The binder covers a mostly helical surface of a cyanobacterial HTH luxR-type domain-containing protein, where acidic and polar side chains surround a patch of leucine, alanine and tyrosine. None of the binders described here has been made or assayed; structures and binding effects alike are computed.

Target sequence: MSTVGTPYLLVILEDRYQSTQNLAIAEVDKYRLTRREAEVWLLRRANYSRKDIAAELCISLDTVKKHLKNIHAKQEMTLYME

Starting antibody Fv: VH: QVQLQESGPGLVKPSETLSLTCTVSGGSISSGYSSWGWIRQPPGKGLEWIGSIYPSGATYYNPSLKSRVTISVDTSKNQFSLKMNSMTAADTAVYYCARLLTILGVIRGGDGPDDGEYWGQGTLVTVSS VL: QSALTQPPSVSGAPGQRVAISCTGSSANIGAGQAVHWYQQLPRTAPKLLIYGGNKRPSGVPDRFSGSQSGTSASLVITGLQPEDEADYFCQSRDPSSSAYVFGTGTKVTVL

In silico complex, binder last:
Amino acid sequence: MSTVGTPYLLVILEDRYQSTQNLAIAEVDKYRLTRREAEVWLLRRANYSRKDIAAELCISLDTVKKHLKNIHAKQEMTLYME
Amino acid sequence: QVQLQESGPGLVKPSETLSLTCTVSGGSISSGYSSWGWIRQPPGKGLEWIGSIYPSGATYYNPSLKSRVTISVDTSKNQFSLKMNSMTAADTAVYYCARLLTILGVIRGGDGPDDGEYWGQGTLVTVSS
Amino acid sequence: QSALTQPPSVSGAPGQRVAISCTGSSANIGAGQAVHWYQQLPRTAPKLLIYGGNKRPSGVPDRFSGSQSGTSASLVITGLQPEDEADYFCQSRDPSSSAYVFGTGTKVTVL
């Protein structure tokens, strides 16, 4: 990049935040997560703590932990079958 | 469409407690993926988040203000409120209430009536003798 | 809590491109947290302009665009219009305290 604009060297910078979010959404489908599991997973991948997930979804901390355990089991099963 | 309106006194004496209420209309305080927040702006200066409350009752505060701030919700009145103790001249600002986006709101599109961000018009609070 | 850093002002002629930087840290933007942008016209409440780093709410022209990478974000206005003269704030989140953090603000002047 040597001038205003870049007519010959168009560098399309991948937005790392958008790429991470897109991967998390694809993981919901890949692992066949339920709606509640998907919500928990998307918040977890956005770096929410278990306590913050519980607050946002209005569920108990134990319920969050149960969903994360189920998500993990589904991830393991999916990798085995691939 | 969701609308928010701040109400409360425009003048507060030093050392006293500010009490503001935000009334939500055109939607339920419990609907969608929502965080209900208070933000202030001293005249001619930037925005400062004071704190937020989720419909669950969970509250989060700016660490610099946490010791003197309380935010509460009354779902039966479709309102949420701010109390701020020990007011000083430095607390003179326009106070806004808002429905702030959460990460799930962003993922769902961020602009629907249950997922969008909405701000009140603001109310000037002056701290003076 | 530290604010996100923005230049105090930028300016441009009608039709030009201006960019506003938003510099955070590993504690906020760098911790995978979304950046939102707000436009504040004089004596009005802030209005959400960009959310989730690069998404526009309905009614926001496509000449406004956002991006974020690493610990920073950028708002770009192309085809600058007189009505774009306003204050612009970025906002993100610190996940360790769940605190929302605003940028210091940038005044855009249309020459």
């Amino acid at each position: 990049m040597s001038t205003v604009g870049t007519p010959y060297l168009l560098v399309i910078l991948e937005d790392r935040y958008q790429s991470t979010q897109n991967l998390a959404i694809a993981e919901v489908d890949k692992y066949r997560l339920t709606r509640r599991e998907a919500e928990v997973w998307l918040l977890r991948r956005a770096n929410y703590s278990r306590k913050d997930i519980a607050a946002e979804l209005c569920i108990s901390l134990d319920t969050v932990k149960k969903h994360l355990k189920n998500i993990h089991a589904k991830q393991e099963m999916t990798l085995y079958m691939e | 469409q969701v609308q928010l309106q701040e109400s409360g006194p425009g003048l507060v004496k030093p050392s006293e407690t500010l009490s503001l209420t935000c009334t939500v209309s055109g939607g339920s305080i419990s609907s969608g993926y929502s965080s209900w927040g208070w933000i202030r702006q001293p005249p001619g200066k930037g925005l400062e988040w004071i704190g937020s409350i989720y419909p669950s009752g969970a509250t989060y505060y700016n660490p610099s203000l946490k010791s003197r701030v309380t935010i509460s919700v009354d779902t039966s009145k479709n309102q949420f409120s701010l109390k701020m103790n020990s007011m000083t001249a430095a607390d003179t600002a326009v106070y806004y209430c808002a429905r702030l986006l959460t990460i799930l709101g962003v993922i769902r599109g961020g602009d629907g009536p249950d997922d969008g961000e909405y701000w009140g018009q603001g109310t000037l609070v002056t701290v003076s003798s | 809590q530290s604010a996100l850093t923005q230049p105090p002002s930028v300016s441009g002629a009608p039709g030009q491109r201006v960019a506003i930087s938003c510099t955070g840290s590993s504690a906020n933007i760098g911790a995978g947290q979304a950046v939102h942008w707000y436009q504040q016209l004089p004596r009005t409440a802030p209005k959400l302009l960009i959310y989730g780093g690069n998404k526009r709410p309905s009614g926001v022209p496509d000449r406004f665009s956002g991006s974020q990478s690493g610990t920073s974000a950028s708002l770009v206005i192309t085809g600058l219009q007189p009505e774009d003269e306003a204050d612009y704030f970025c906002q993100s989140r610190d996940p360790s305290s769940s605190a929302y953090v605003f940028g210091t603000g940038t005044k855009v002047t249309v020459l």

Numbering runs sequentially along each chain. Binder residues are marked heavy or light, and unmarked residues belong to the target. Each round is made from, and compared with, the baseline, the best design so far.

## Round 1: heavy 54 and 60

Heavy Y54F and Y60G, both in CDR-H2, give a predicted loss, and the baseline stands. Heavy Y54 lies against E56, while heavy Y60 hydrogen-bonds to D52 and rests on D52 and A55. Removing one hydroxyl and one whole side chain leaves no reliable model of the complex, so neither mutation can be singled out.

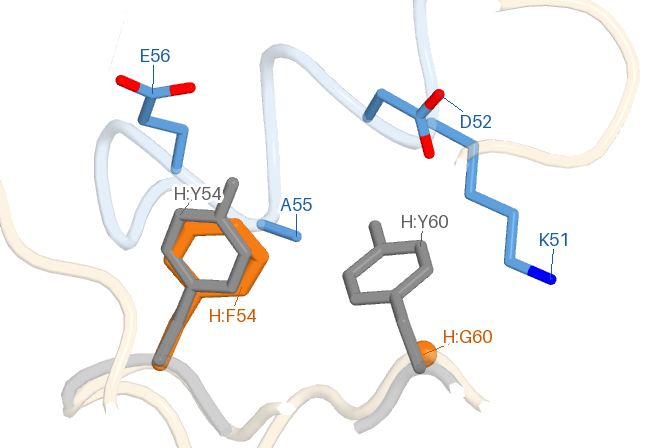
Heavy Y54F and Y60G near K51, D52, A55 and E56, with old side chains gray, new ones orange and target residues blue. Only one of the repeated predictions is pictured each time, with dashes for its possible hydrogen bonds; the text follows the consensus of the predictions, so the two can differ.

## Round 2: light 93

Light R93F in CDR-L3 is predicted to be deleterious and is dropped. The arginine lies against Y48 and forms a salt bridge with D52. The variant cannot be placed with confidence, plausibly because phenylalanine offers bulk but no charge for the aspartate.

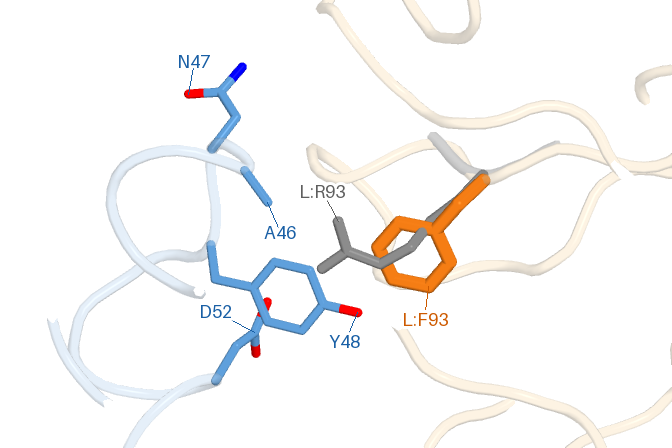
Light R93F, laid onto the baseline pose, near A46, N47, Y48 and D52.

## Round 3: light 32 and 95

Light G32N in CDR-L1 and light P95S in CDR-L3 bring a large predicted gain, and both enter the baseline. The glycine only grazes Y17, whereas asparagine packs against Y17 and T20 and hydrogen-bonds to the R45 backbone. Light 95 goes from brushing N47 to having no stable contact. The new amide is the more visible explanation, although the mutations are not separated.

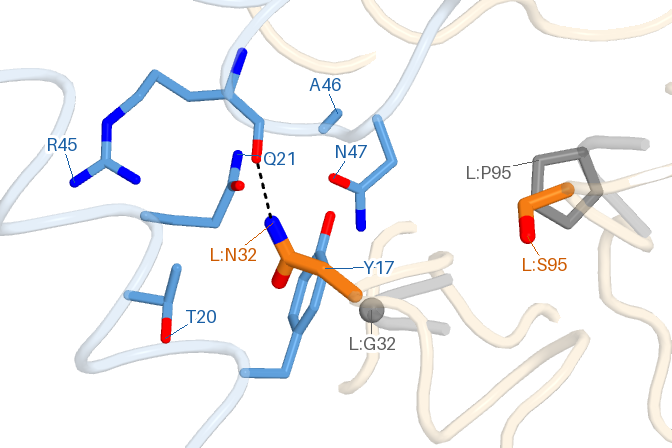
Light G32N and P95S near Y17, T20, Q21, R45, A46 and N47.

## Round 4: heavy 56 and light 53

With heavy S56D in CDR-H2 and light G53P in CDR-L2, the design comes out far behind in the prediction and is discarded. The serine hydrogen-bonds to the A55 backbone and touches C58; the glycine scarcely reaches Q18. No dependable pose emerges. Aspartate cannot replace a hydroxyl as a donor, and proline restricts the backbone, so either could be responsible.

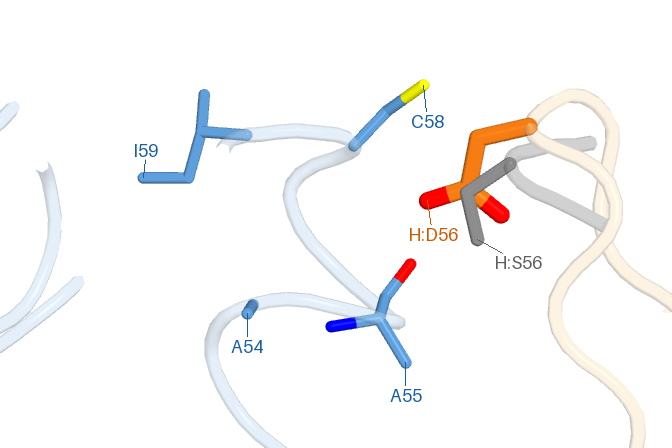
Heavy S56D, laid onto the baseline pose, near A54, A55, C58 and I59.

## Round 5: heavy 103 and 108, light 31

Heavy I103E and R108Y in CDR-H3, with light A31T in CDR-L1, are predicted to be beneficial, and all are kept. The glutamate retains isoleucine's packing on L43 and Y48 and its backbone hydrogen bond to E56, while also reaching A46 and hydrogen-bonding to Y17. Its methylenes appear to suit the nonpolar patch and its carboxylate the tyrosine at the edge. Heavy Y108 bonds to E39, where arginine had no lasting partner, and light 31 keeps its backbone bond to N47. Light G52 and N54 lose their hold on Q18. The credit belongs to the set.

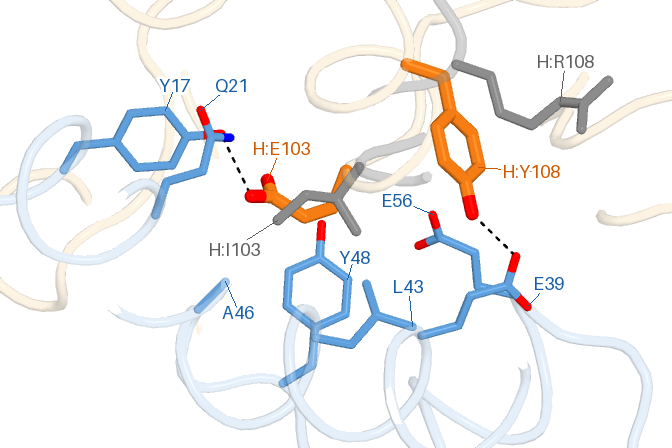
Heavy I103E and R108Y near Y17, Q21, E39, L43, A46, Y48 and E56.

## Round 6: light 54

Light N54R in CDR-L2 comes out ahead in the prediction and joins the baseline. Asparagine only skims D15 and Q18, while the longer arginine packs against Q18. That reach may explain the gain, which comes despite the loss of hydrogen bonds from light K55 to Q18 and from heavy Y108 to E39.

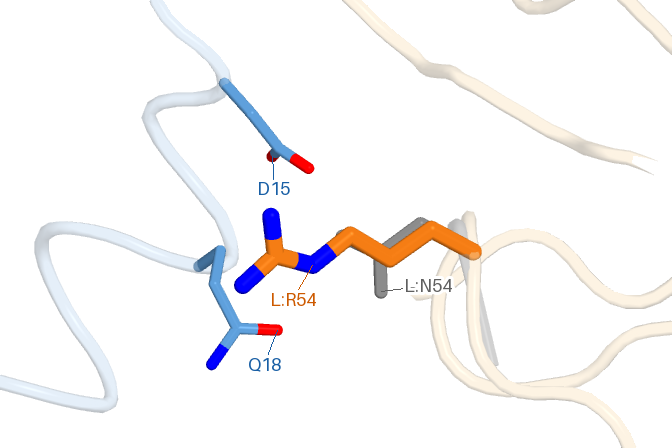
Light N54R near D15 and Q18.

## Round 7: heavy 105

Heavy G105D in CDR-H3 produces a predicted loss and is not retained. Neither residue engages the target steadily, and the variant even adds packing of heavy Y33 on L57 and heavy V106 on Y17. The contacts do not explain the result; the loop may need glycine's flexibility.

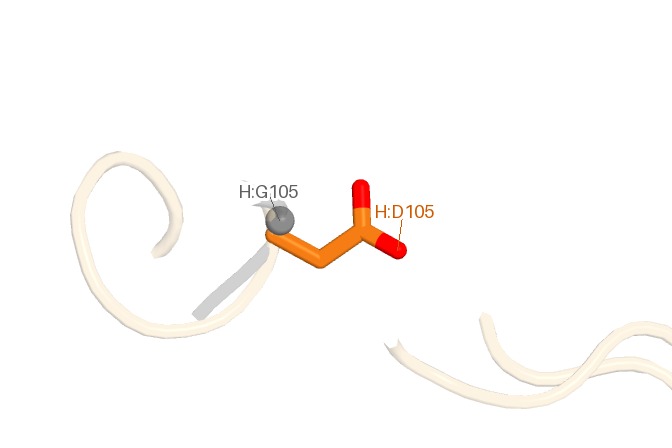
Heavy G105D, with no target residue close enough to be drawn.

## Round 8: light 52

Light G52R in CDR-L2 falls behind in the prediction, leaving the baseline unchanged. Where glycine hardly meets the target, arginine hydrogen-bonds to Y17 and, through its backbone, to Q18. However, heavy T102 loses its hydrogen bond and packing with E56, and heavy Y54 leaves A55. The new contacts seem to cost more valuable ones across the interface.

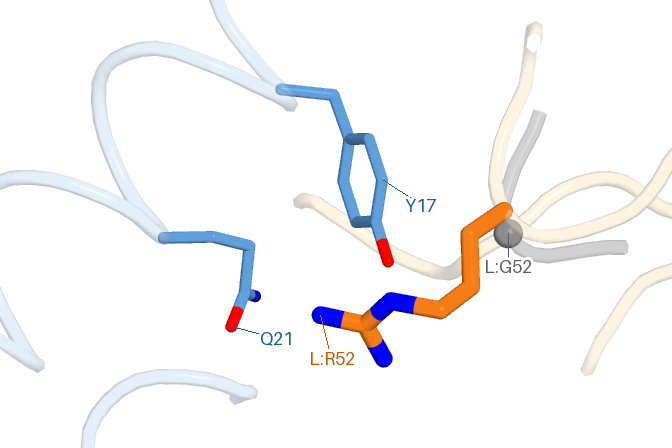
Light G52R near Y17 and Q21.

## Round 9: heavy 60, light 32 and 98

Heavy Y60H, light N32F and light S98G together incur a large predicted loss and are set aside. In the baseline, heavy Y60 and light S98, in CDR-L3, both hydrogen-bond to D52, and light N32 now packs on R16 and bonds to T20. Altering these polar anchors at once leaves the pose uncertain and their individual importance unresolved.

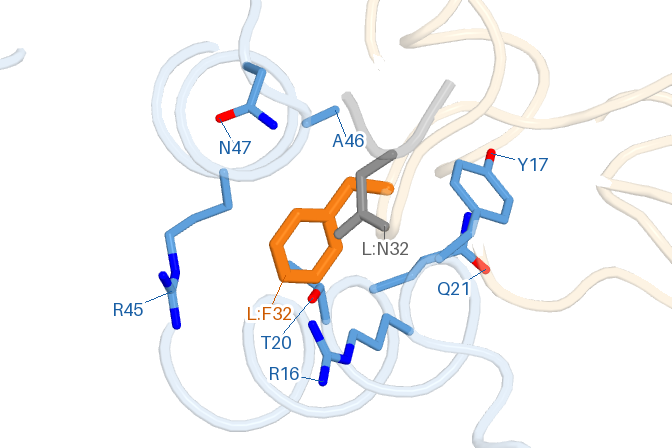
Light N32F, laid onto the baseline pose, near R16, Y17, T20, Q21, R45, A46 and N47.

## Round 10: heavy 58 and 60

Heavy A58E and Y60F in CDR-H2 are predicted to be strongly deleterious, and neither is kept. Both original residues rest on A55, but the binder shifts and neither replacement holds a contact. Phenylalanine lacks the hydroxyl that bonds to D52, and glutamate may be repelled by this acidic helix.

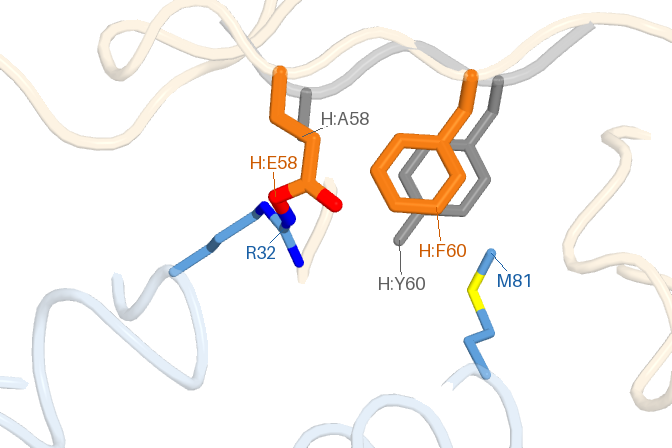
Heavy A58E and Y60F near R32 and M81, with the old binder laid onto the new pose.

## Round 11: heavy 103, light 31 and 32

A large predicted loss follows heavy E103V, light T31F and light N32Y, so the baseline remains. Valine still touches L43, A46 and Y48 but loses Y17 and the backbone bond to E56. Light Y32 keeps R16 without bonding to T20, while light F31 adds packing on N47. Nonpolar contact apparently fails to make up for the missing hydrogen bonds.

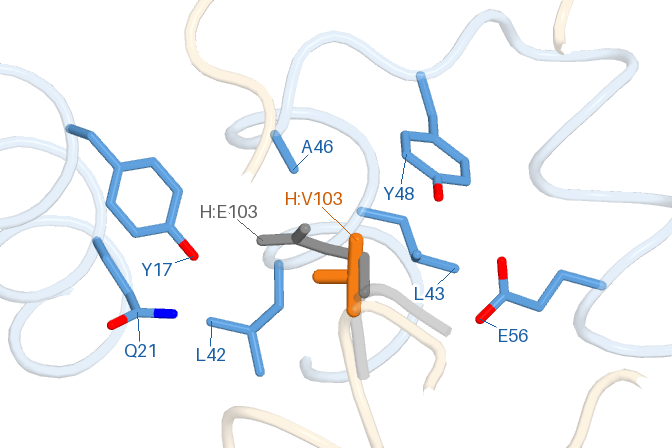
Heavy E103V near Y17, Q21, L42, L43, A46, Y48 and E56.

## Round 12: light 32 and 54

Light N32G and R54N, which restore the starting residues, come out far behind in the prediction and are dropped. Their contacts with R16, T20 and Q18 vanish, the binder moves, and heavy E103 loses Y17 and its backbone bond to E56. These light-chain side chains may therefore help hold CDR-H3 in register.

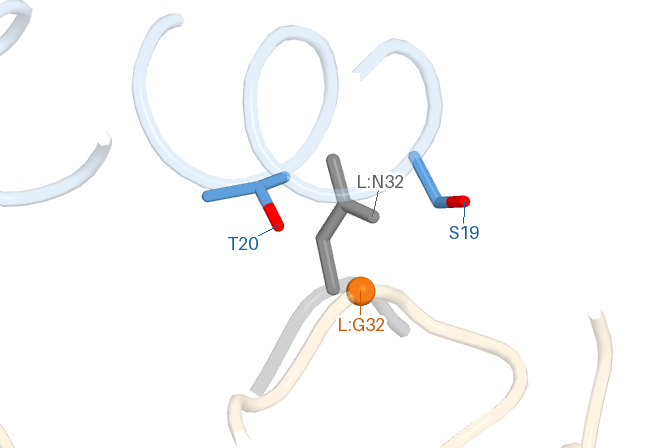
Light N32G near S19 and T20, with the old binder laid onto the new pose.

## Round 13: heavy 117

Heavy E117D in CDR-H3 is predicted to be neutral and is not adopted. The charge is conserved, and neither side chain stays in contact with the target. Backbone bonds from heavy E103 and L104 to E56 disappear without evident cost.

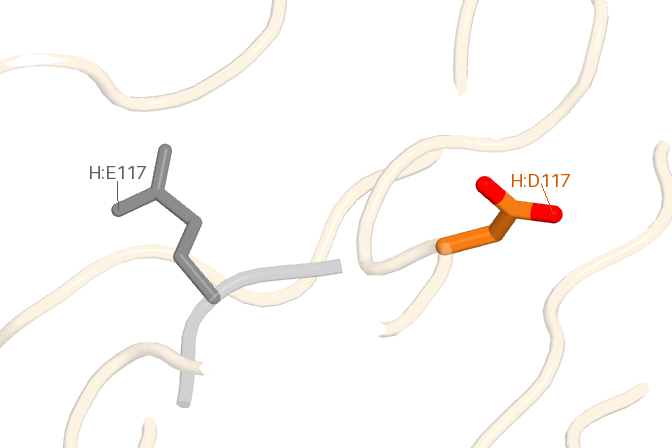
Heavy E117D, with the old binder laid onto the new pose and no target residue close enough to be drawn.

## Round 14: heavy 54, 103 and 106

Heavy Y54K, E103W and V106L yield a large predicted loss and are discarded. Lysine forms a salt bridge with E56 but gives up A55, as do heavy A58 and Y60, and heavy T102 loses its bond to E56. Tryptophan reaches Q21 and L42 at the expense of Y17, Y48 and E56, while heavy 106 loses its faint contact. Added charge and bulk seem to disturb the existing fit.

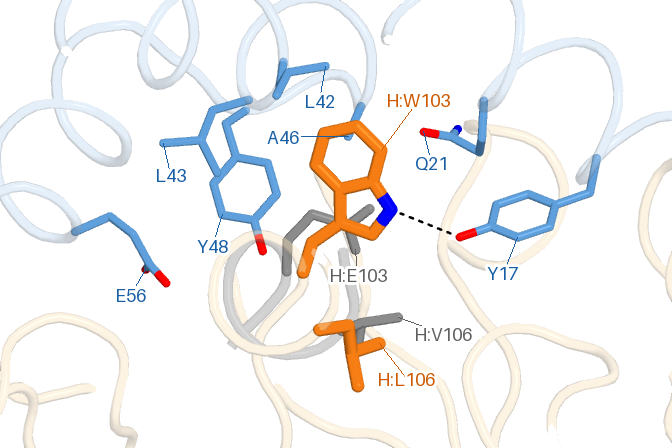
Heavy E103W and V106L near Y17, Q21, L42, L43, A46, Y48 and E56.

## Round 15: light 32 and 33

Light N32P and Q33P in CDR-L1 are predicted to be highly deleterious and are not carried forward. Light P32 packs on Y17 and A46, but the hydrogen bonds of light 32 to T20, light 33 to the A46 backbone and light T31 to N47 all disappear. Consecutive prolines, rigid and unable to donate hydrogen bonds, probably distort the loop.

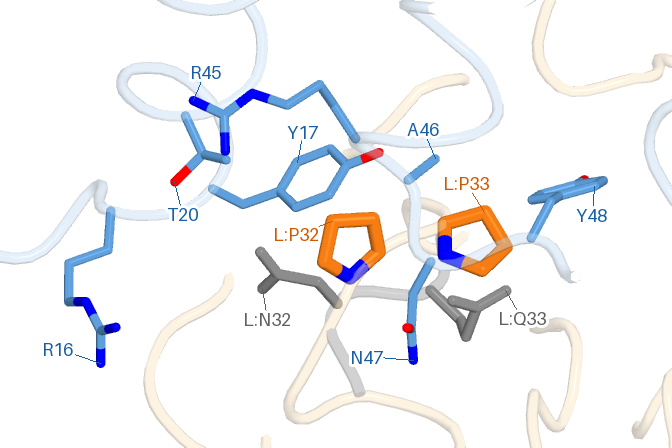
Light N32P and Q33P near R16, Y17, T20, R45, A46, N47 and Y48.

## The resulting design

The best design is that of round 6, carrying heavy I103E and R108Y and light A31T, G32N, N54R and P95S. It comes out far ahead of the start in the prediction, with a confidently modelled interface.

Final sequence: VH: QVQLQESGPGLVKPSETLSLTCTVSGGSISSGYSSWGWIRQPPGKGLEWIGSIYPSGATYYNPSLKSRVTISVDTSKNQFSLKMNSMTAADTAVYYCARLLTELGVIYGGDGPDDGEYWGQGTLVTVSS VL: QSALTQPPSVSGAPGQRVAISCTGSSANIGTNQAVHWYQQLPRTAPKLLIYGGRKRPSGVPDRFSGSQSGTSASLVITGLQPEDEADYFCQSRDSSSSAYVFGTGTKVTVL

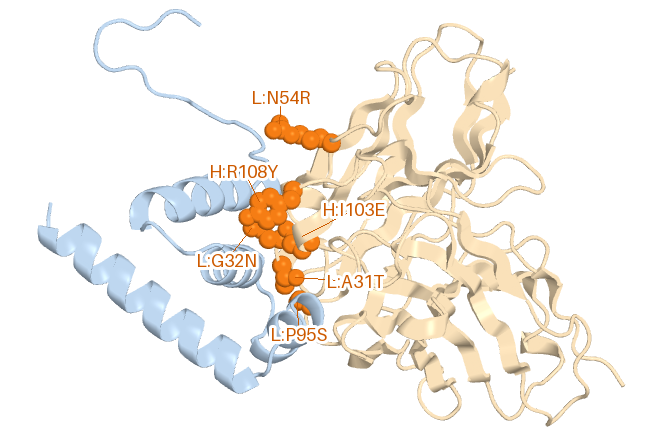
The final complex, with the target pale blue, the binder pale orange and side chains that differ from the start as orange spheres.

## What the target wants

The predictions favor a nonpolar center bordered by hydrogen bonds. Heavy L104, I107 and Y108 cover L42, while glutamate at heavy 103 lies across L43, A46 and Y48 and bonds to Y17. The acidic residues are best met by donors: heavy Y33 for E39, heavy T102 for E56, and heavy Y60, light S98 and the positive light R93 for D52. Around A55, the preferred arrangement keeps heavy Y54 beside the small heavy S56 and A58. On the other flank, the models favor amides at light 32 and 33 and arginine at light 54 against Q18.

The predictions disfavor removing the partners of D52, adding acids to CDR-H2, placing aromatics or proline at light 32, and exchanging heavy E103 for valine or tryptophan, although most of this evidence comes from combined mutations. Single mutations also argue for keeping glycine at heavy 105 and light 52, where added contacts accompany a predicted loss.